Editing a nanobody against a Bippervirus Acb2/Tad1 hairpin domain-containing protein

Target, the Acb2/Tad1 hairpin domain-containing protein from Bippervirus: MYSTQQSSEDIQRRFGEVEDDQRVKAYLLAGKVTELAHYLDATLPPGRDKALALTHLEDVLGRGVRALQRGGK

Starting nanobody, numbered sequentially rather than by an antibody scheme: QVQLVESGGGLVQPGRSLRLSCAASGYPIRYSSLAWYRQAPGKQRELVASISFTGSTNYADSVKGRFTISRDNGKNTVYLQMNSLKPEDTAVYYCNVYYNPYWGQGTQVTVSS

Predicted structure:
């Protein structure tokens, strides 16, 4: 169950709208985020800061995909 | 590289329920974002429901209140519970990680009287 994160809802909405020419880049970015999430989970002690780190990592994916969609503009 | 196999489709009458399963292998899906899509003949594939790795869910307007996406990390599986099925839900249903350009075989859902 996710909390009331506005950026999480925006990320969910954006994830479904990537154009084909950016899809491979978005897929690779998502893979890197997943790899880092596993590392953080294995490395960080349980607690609020770990949970927030994983939440912010999802935001990194959302912003990265948005940048790909906008072409840097 | 995650391998995804969809199952649970079938022929059902309107108003009935089905539960689709998406079994993953190769990598844990705990920190993956996954979605169910569907494609009816002659139409483009459309997003039906999604679940982010933090657990945020989203639904197409046409299925809100009727469909529920969920994830069981222990079984490495994503589900789509489909209630109150209608003929317009007839499609091949696919499960995929976000943005993956390679699709599985899908599972056929047919809703007909």
């Amino acid at each position: 169950m996710y909390s009331t994160q506005q950026s999480s809802e925006d990320i969910q909405r954006r994830f479904g709208e990537v154009e084909d020419d950016q899809r491979v880049k978005a897929y690779l970015l998502a893979g890197k985020v997943t790899e880092l999430a596993h590392y953080l989970d294995a490395t960080l002690p349980p607690g609020r800061d770990k949970a927030l780190a994983l939440t912010h990592l999802e935001d990194v994916l959302g912003r990265g995909v948005r940048a790909l969609q906008r072409g840097g503009k | 590289q995650v391998q995804l196999v969809e199952s649970g489709g079938g022929l059902v009458q309107p108003g009935r329920s089905l539960r689709l399963s998406c079994a993953a292998s190769g990598y844990p899906i705990r920190y993956s974002s996954l979605a169910w899509y569907r494609q009816a003949p002659g139409k483009q594939r459309e997003l039906v429901a999604s679940i982010s790795f933090t657990g945020s869910t989203n639904y197409a307007d046409s299925v809100k209140g009727r469909f529920t996406i969920s994830r069981d990390n222990g079984k490495n599986t994503v589900y789509l519970q489909m209630n109150s099925l209608k003929p317009e839900d007839t499609a091949v249903y696919y499960c995929n990680v976000y943005y993956n350009p390679y699709w599985g075989q899908g599972t056929q859902v047919t809703v007909s009287s």

None of these binders has been made or tested, and all structures and outcomes are computed predictions.

1. Would a binder with serine 56 to asparagine, tyrosine 59 to leucine and asparagine 100 to serine outcompete the starting design? Prediction: No, it would plausibly lose by a wide margin. Originally, Ser56 in CDR2 grazes target Glu58, Tyr59 has no lasting contact, and Asn100 in CDR3 rests against target Tyr27. The variant cannot be placed reliably, so contacts do not explain the loss. The starting design remains the reference, the best design so far, on which each trial builds.

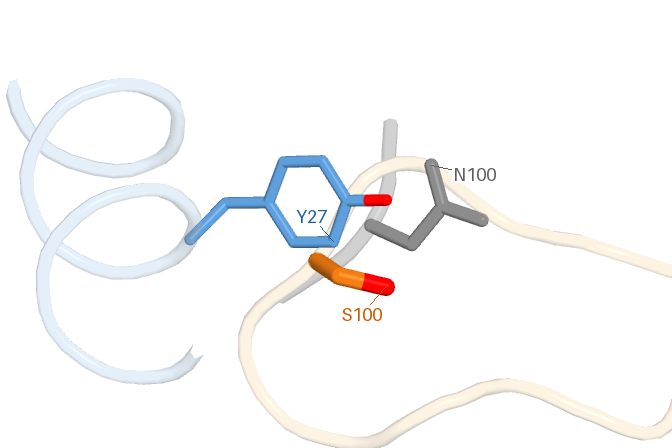
Asparagine 100 to serine, overlaid on the reference pose, with the old side chain gray, the new one orange and target Tyr27 blue. Only one of the repeated predictions is pictured each time, with dashes for its possible hydrogen bonds; the text counts only contacts that most of the models share.

2. Do serine 56 to glutamate, tyrosine 98 to leucine and proline 101 to valine make the binder bind better? Prediction: No, it binds far worse. In the reference, CDR3 residues Tyr98 and Pro101 lie against target Phe15 and Tyr27, respectively. No dependable complex emerges for the variant. Repulsion between binder Glu56 and target Glu58 could contribute, as could a looser loop without proline. The edits are dropped.

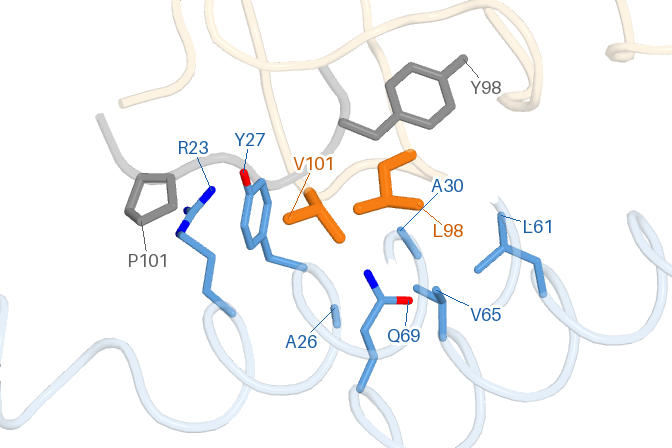
Tyrosine 98 to leucine and proline 101 to valine, with target residues including Tyr27, Ala30 and Leu61.

3. After serine 56 to asparagine alone, how well does this binder bind? Prediction: Probably about as well as before. Both small polar side chains only brush target Glu58, which suggests that little depends on this contact. The reference stays.

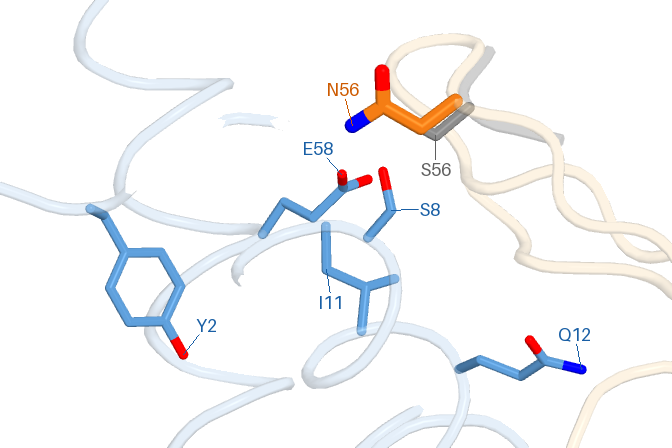
Serine 56 to asparagine, with target residues including Ile11, Gln12 and Glu58.

4. Should a variant with tyrosine 31 to arginine, valine 97 to isoleucine and tyrosine 98 to glutamine bind worse than the reference? Prediction: Yes, worse. Tyr31 in CDR1 lies against target Ala37, His38, Asp41 and Leu54, hydrogen bonding to Asp41 and, through its backbone, to target Thr34. Binder Val97 and Tyr98 meet target Tyr27 and Phe15. Losing two aromatic rings may cost packing, but the variant's placement is too uncertain to tell. Nothing is kept.

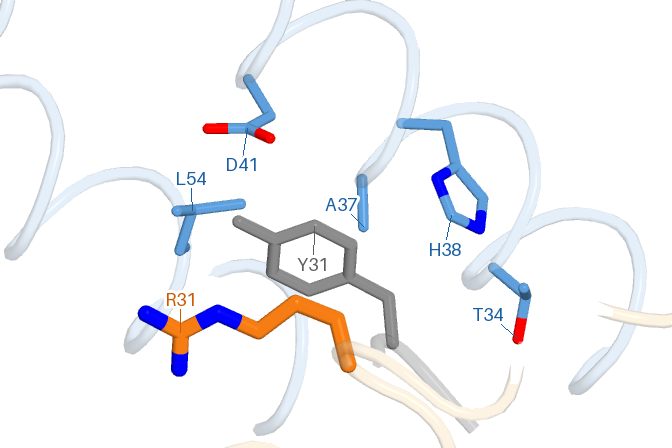
Tyrosine 31 to arginine, overlaid on the reference pose, with target Thr34, Ala37, His38, Asp41 and Leu54.

5. Would you expect serine 52 to glycine, serine 56 to asparagine and tyrosine 59 to leucine to help the binder engage the target? Prediction: Yes, they should help. Within CDR2, Gly52 gives up serine's hydrogen bond to target Glu58, Asn56 still skims that glutamate, and Leu59 just reaches target Phe15. Binder Tyr99 also gains contact with target Arg23. The loops may settle more favorably, though no single edit can be credited. All three enter the reference.

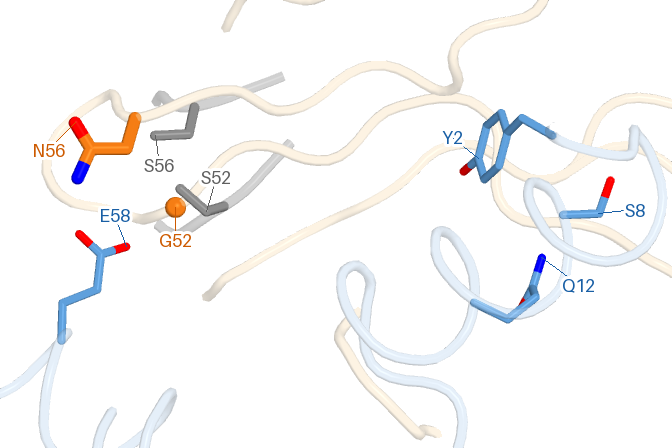
Serine 56 to asparagine and serine 52 to glycine, with target Tyr2, Ser8, Gln12 and Glu58.

6. True or false: serine 32 to phenylalanine, glycine 52 to serine and leucine 59 to tyrosine weaken binding? Prediction: True, it becomes far weaker, with no reliable bound arrangement. This variant is the trial 3 design plus Phe32, which points to that CDR1 edit. Ser32 lightly touches target Thr34, and there may be no room for a ring. The reference stands.

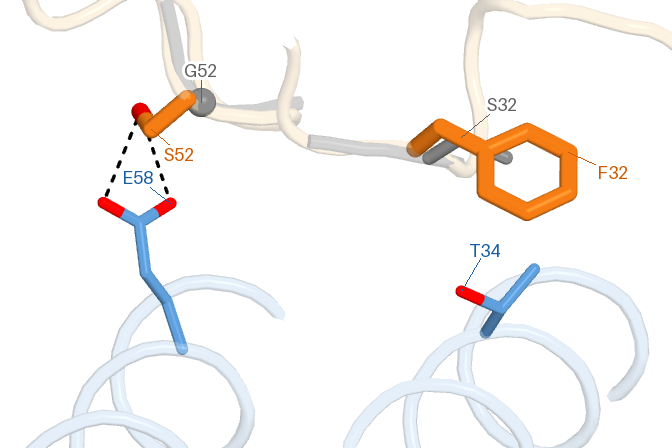
Glycine 52 to serine and serine 32 to phenylalanine, with target Thr34 and Glu58.

7. Would the tyrosine 98 to isoleucine variant outcompete the reference? Prediction: Yes, plausibly it would. In this reference, Tyr98 only grazes target Tyr27, Ala30 and Leu61, whereas Ile98 sits against target Phe15. Framework Leu47 gains contacts with target Gly16 and Glu17, while binder Tyr99 leaves target Arg23. A compact hydrophobic side chain seems to fit this nonpolar patch better. Ile98 is carried forward.

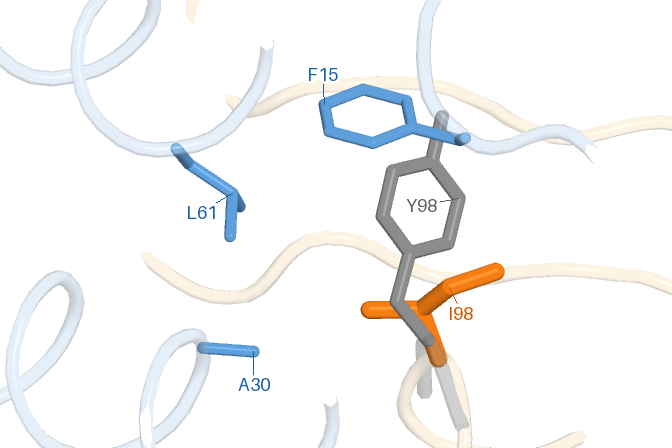
Tyrosine 98 to isoleucine, with target Phe15, Ala30 and Leu61.

8. Does tyrosine 31 to serine improve binding? Prediction: No, it binds far worse. Ser31 still touches target Ala37 and Asp41 but loses His38, Leu54 and tyrosine's hydrogen bonds. The binder shifts, its Pro28 and Arg30 gaining backbone hydrogen bonds to target His38 while its Leu47 leaves target Gly16 and Glu17. Serine is presumably too small to cover this helical surface, and is not kept.

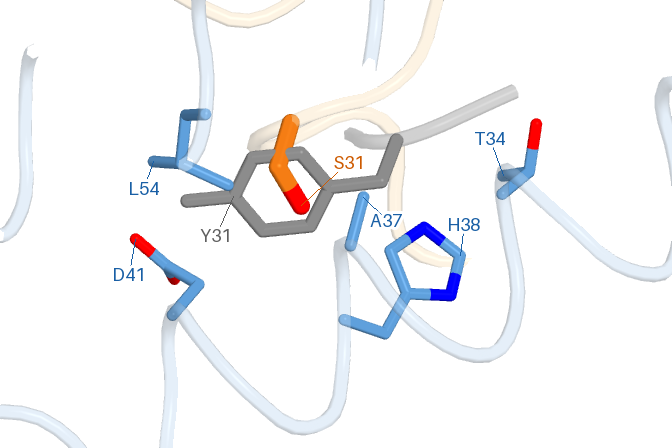
Tyrosine 31 to serine, with target Thr34, Ala37, His38, Asp41 and Leu54.

9. After tyrosine 31 to glutamate, isoleucine 98 to alanine and asparagine 100 to tyrosine, how well does the binder bind? Prediction: Probably far less well. Without a trustworthy pose, any explanation is tentative. Glu31 may repel target Asp41, Ala98 offers less surface to target Phe15, and Tyr100 adds bulk beside target Tyr27. The reference is unchanged.

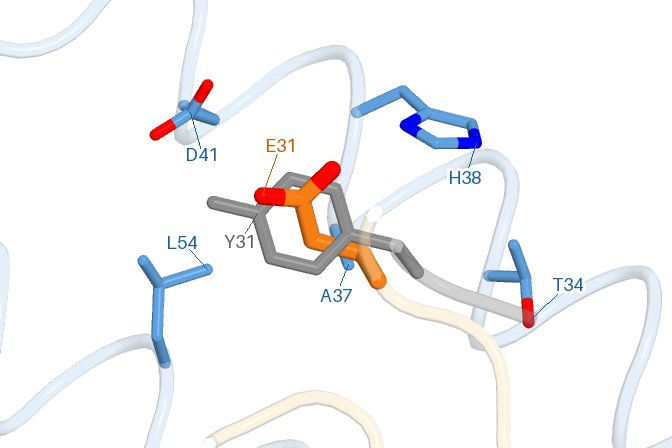
Tyrosine 31 to glutamate, with target Thr34, Ala37, His38, Asp41 and Leu54.

10. Should a binder with tyrosine 27 to phenylalanine, arginine 30 to leucine and tyrosine 31 to histidine bind worse than the reference? Prediction: Yes, far worse. In CDR1, Phe27 loses a faint contact with target His38, and Leu30 removes a positive charge near target Asp41. His31 preserves the hydrogen bonds but trades packing against target Leu54 for Thr34. The binder moves, and its Leu47 loses target Gly16 and Glu17. These changes only partly explain so large a loss. The edits are discarded.

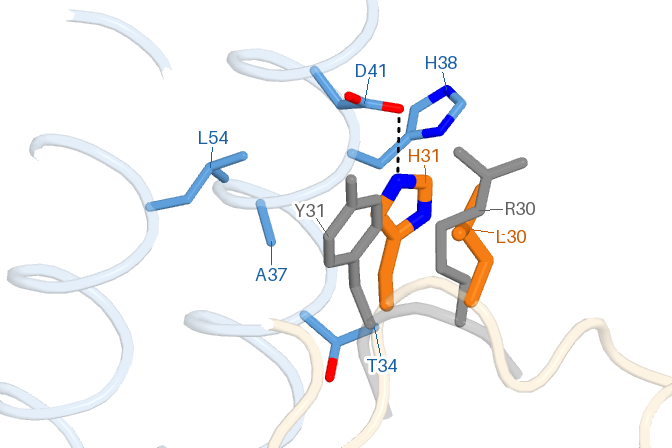
Tyrosine 31 to histidine and arginine 30 to leucine, with target residues including Thr34, His38 and Asp41.

11. Would you expect tyrosine 27 to phenylalanine alone to help the binder engage? Prediction: No, engagement seems unaffected. The glancing contact with target His38 disappears at no evident cost, suggesting that the loss in trial 10 comes from binder position 30, 31 or both. The reference keeps its tyrosine.

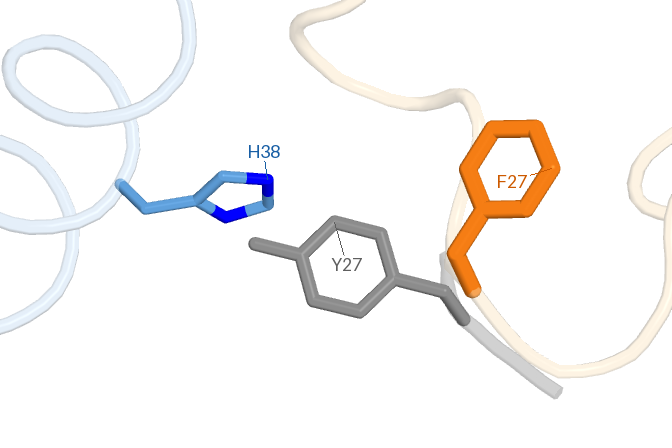
Binder tyrosine 27 to phenylalanine, with target His38.

12. True or false: tyrosine 99 to arginine makes this a weaker binder? Prediction: True, much weaker. Tyr99 in CDR3 nestles among target Phe15, Val18, Ala26, Tyr27 and Val65 and hydrogen bonds to the backbone of target Gly16. The variant finds no convincing fit, probably because a flexible, charged side chain suits this largely hydrophobic pocket poorly. Tyr99 stays.

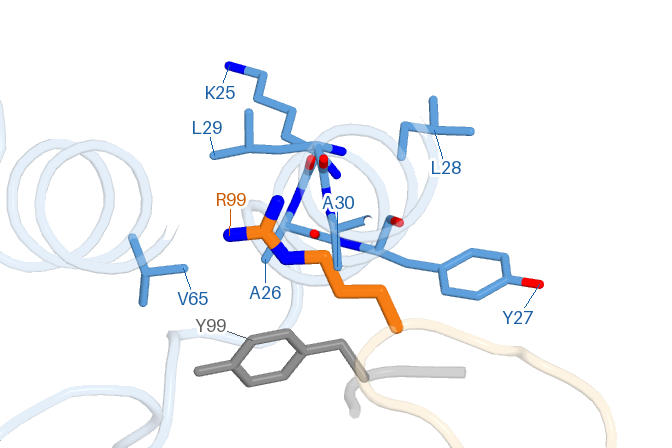
Tyrosine 99 to arginine, overlaid on the reference pose, with target residues including Ala26, Tyr27 and Val65.

13. Would the tyrosine 31 to phenylalanine variant outcompete the reference? Prediction: Plausibly not; they look evenly matched. Phe31 loses the hydrogen bond to target Asp41 but retains the packing and the backbone bond to target Thr34. Together with trial 8, this suggests that the ring matters more than its hydroxyl. The reference keeps Tyr31.

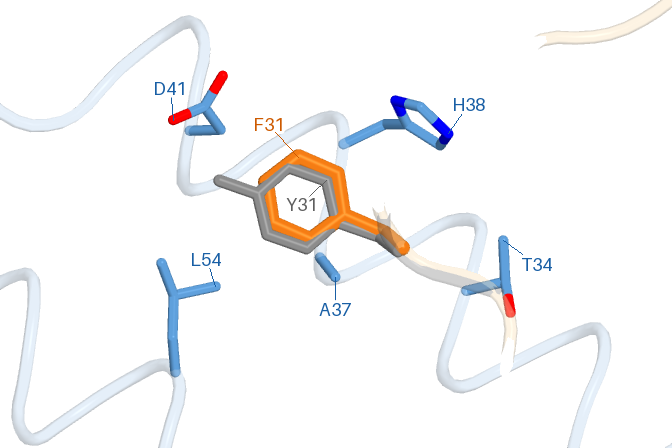
Tyrosine 31 to phenylalanine, with target Thr34, Ala37, His38, Asp41 and Leu54.

14. Do serine 50 to isoleucine, isoleucine 98 to leucine and asparagine 100 to serine improve binding? Prediction: Yes, binding goes up. Ser50 in CDR2 only skims target Arg14 and Phe15, whereas Ile50 presses against target Ile11 and Phe15. Leu98 leaves Phe15 and brushes target Ala30, and Ser100 maintains contact with target Tyr27. As the binder shifts, its Arg45 forms a salt bridge with target Glu17, its Leu47 gains target Ile11 but loses Gly16 and the bond to Glu17, and its Tyr31 trades target Leu54 for Thr34. Hydrophobic packing at position 50 is a plausible cause, though untested alone. All three edits are kept.

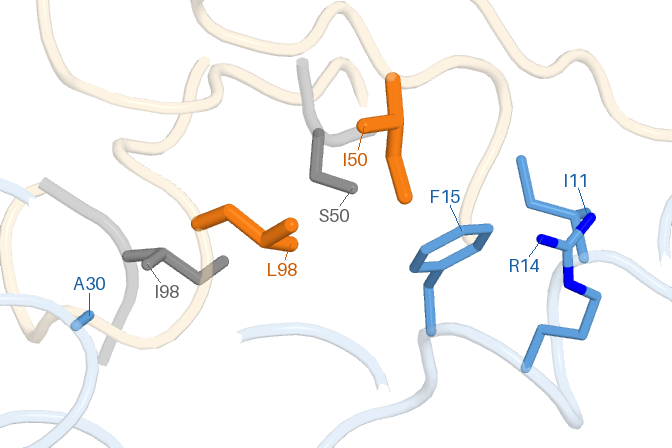
Serine 50 to isoleucine and isoleucine 98 to leucine, with target Ile11, Arg14, Phe15 and Ala30.

15. After arginine 30 to leucine, tyrosine 99 to glutamate and serine 100 to asparagine, how well does the binder bind? Prediction: Probably much less well. In the reference, Arg30 forms a salt bridge with target Asp41, Tyr99 contacts target Ala26, Leu61 and Val65, and Ser100 meets target Tyr27. The variant has no well-defined pose, perhaps because it removes a charge pair and brings an acid to a nonpolar pocket. It is set aside.

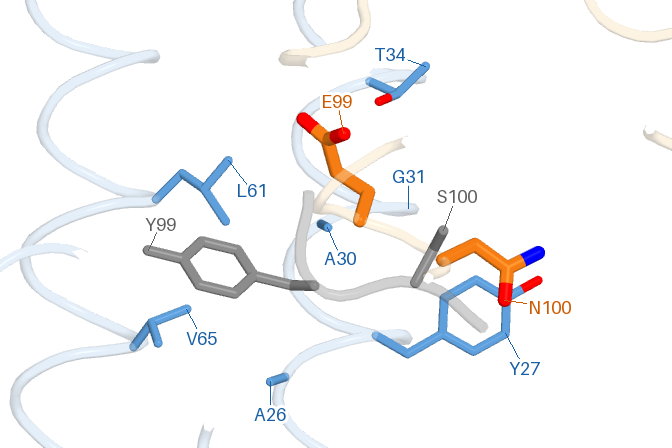
Tyrosine 99 to glutamate and serine 100 to asparagine, overlaid on the reference pose, with target residues including Tyr27, Leu61 and Val65.

16. Should asparagine 58 to aspartate, leucine 59 to tyrosine and serine 100 to asparagine make binding worse? Prediction: Yes, worse than the reference. Asn58 in CDR2 hydrogen bonds to target Arg14 and lies against target Ile11 and Phe15. Asp58 makes a salt bridge with Arg14 but loses that packing, and binder Arg45 loses its bridge to target Glu17. Binder positions 59 and 100 keep their contacts. The new charge pair apparently does not repay the losses, and the reference holds.

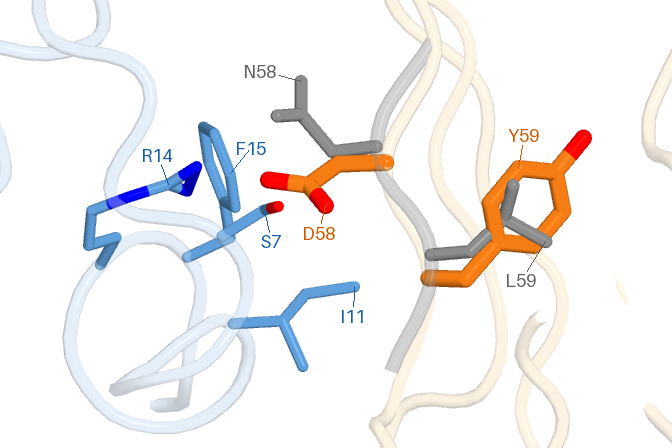
Asparagine 58 to aspartate and leucine 59 to tyrosine, with target Ser7, Ile11, Arg14 and Phe15.

17. Would you expect tyrosine 99 to glutamate alone to help engagement? Prediction: No, it should hinder it severely. The ring that meets target Ala26, Leu61 and Val65 is gone, and the binder cannot be positioned with confidence. Since arginine also fares badly, the pocket seems to prefer an aromatic ring to either charge. Tyr99 is retained.

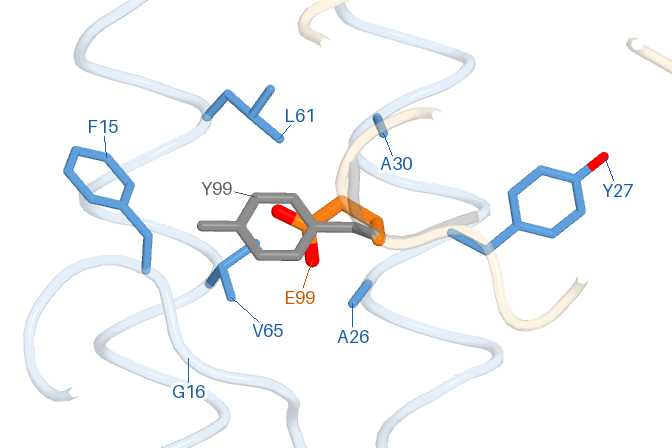
Tyrosine 99 to glutamate, overlaid on the reference pose, with target residues including Phe15, Ala26, Leu61 and Val65.

18. True or false: isoleucine 29 to leucine weakens the binder? Prediction: False; its binding barely shifts. Neither side chain at this CDR1 position makes lasting contact with the target, and the two are alike in size and hydrophobicity. The edit is not adopted.

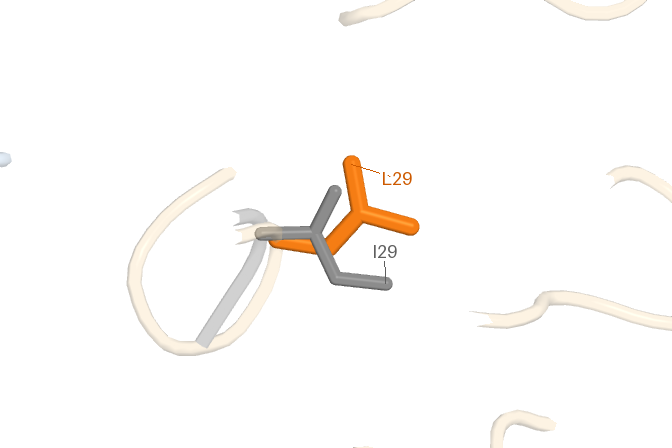
Isoleucine 29 to leucine, with no target residue near enough to draw.

19. Would the leucine 34 to isoleucine variant outcompete the reference? Prediction: Yes, plausibly it would. This CDR1 position has no persistent target contact before or after, so direct contacts do not explain the gain. Framework Trp103 newly meets target Glu17, perhaps through subtle repacking inside the nanobody. Ile34 is kept.

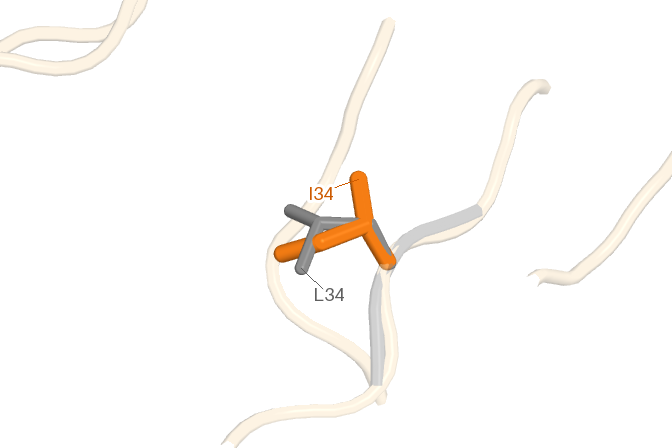
Leucine 34 to isoleucine, with no target residue near enough to draw.

The best design overall comes from trial 19: QVQLVESGGGLVQPGRSLRLSCAASGYPIRYSSIAWYRQAPGKQRELVAIIGFTGNTNLADSVKGRFTISRDNGKNTVYLQMNSLKPEDTAVYYCNVLYSPYWGQGTQVTVSS

It is predicted to bind far better than the start. It carries leucine 34 to isoleucine, serine 50 to isoleucine, serine 52 to glycine, serine 56 to asparagine, tyrosine 59 to leucine, tyrosine 98 to leucine and asparagine 100 to serine.

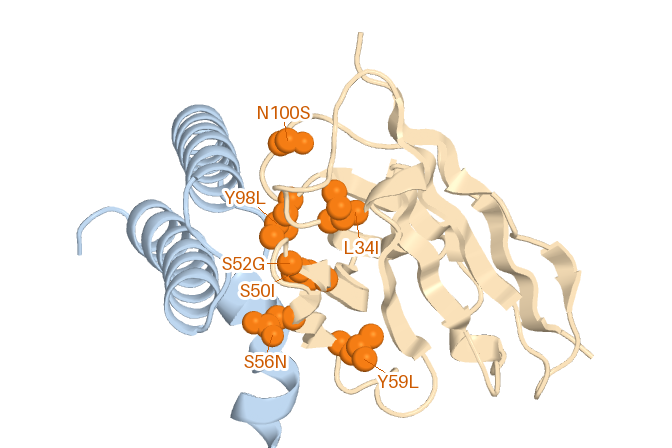
The final complex, with the target pale blue, the binder pale orange and side chains that differ from the start as orange spheres.

For this target, the predictions favor two aromatic anchors on the binder. Position 31 takes tyrosine or phenylalanine against the target helix bearing Thr34, Ala37, His38 and Asp41. Position 99 favors tyrosine among target Phe15, Ala26, Leu61 and Val65. Binder Phe53 and Thr54 add packing and hydrogen bonds around target Leu54 and Glu58, although no trial tests them.

The favored designs also cover target Ile11 and Phe15 with binder Leu47, Ile50 and neutral Asn58, and carry a medium-sized aliphatic residue at position 98. Binder Ser100, Pro101 and Tyr102 gather around target Tyr27, while binder Arg30 and Arg45 supply positive charges for target Asp41 and Glu17. Isoleucine at binder position 34 appears to help indirectly.

The predictions argue against either charge at binder position 99, a small side chain at 31 and probably a bulky one at 32. Charged residues or histidine at 31, leucine at 30 and aspartate at 58 also warrant caution, though each is tried only alongside other edits.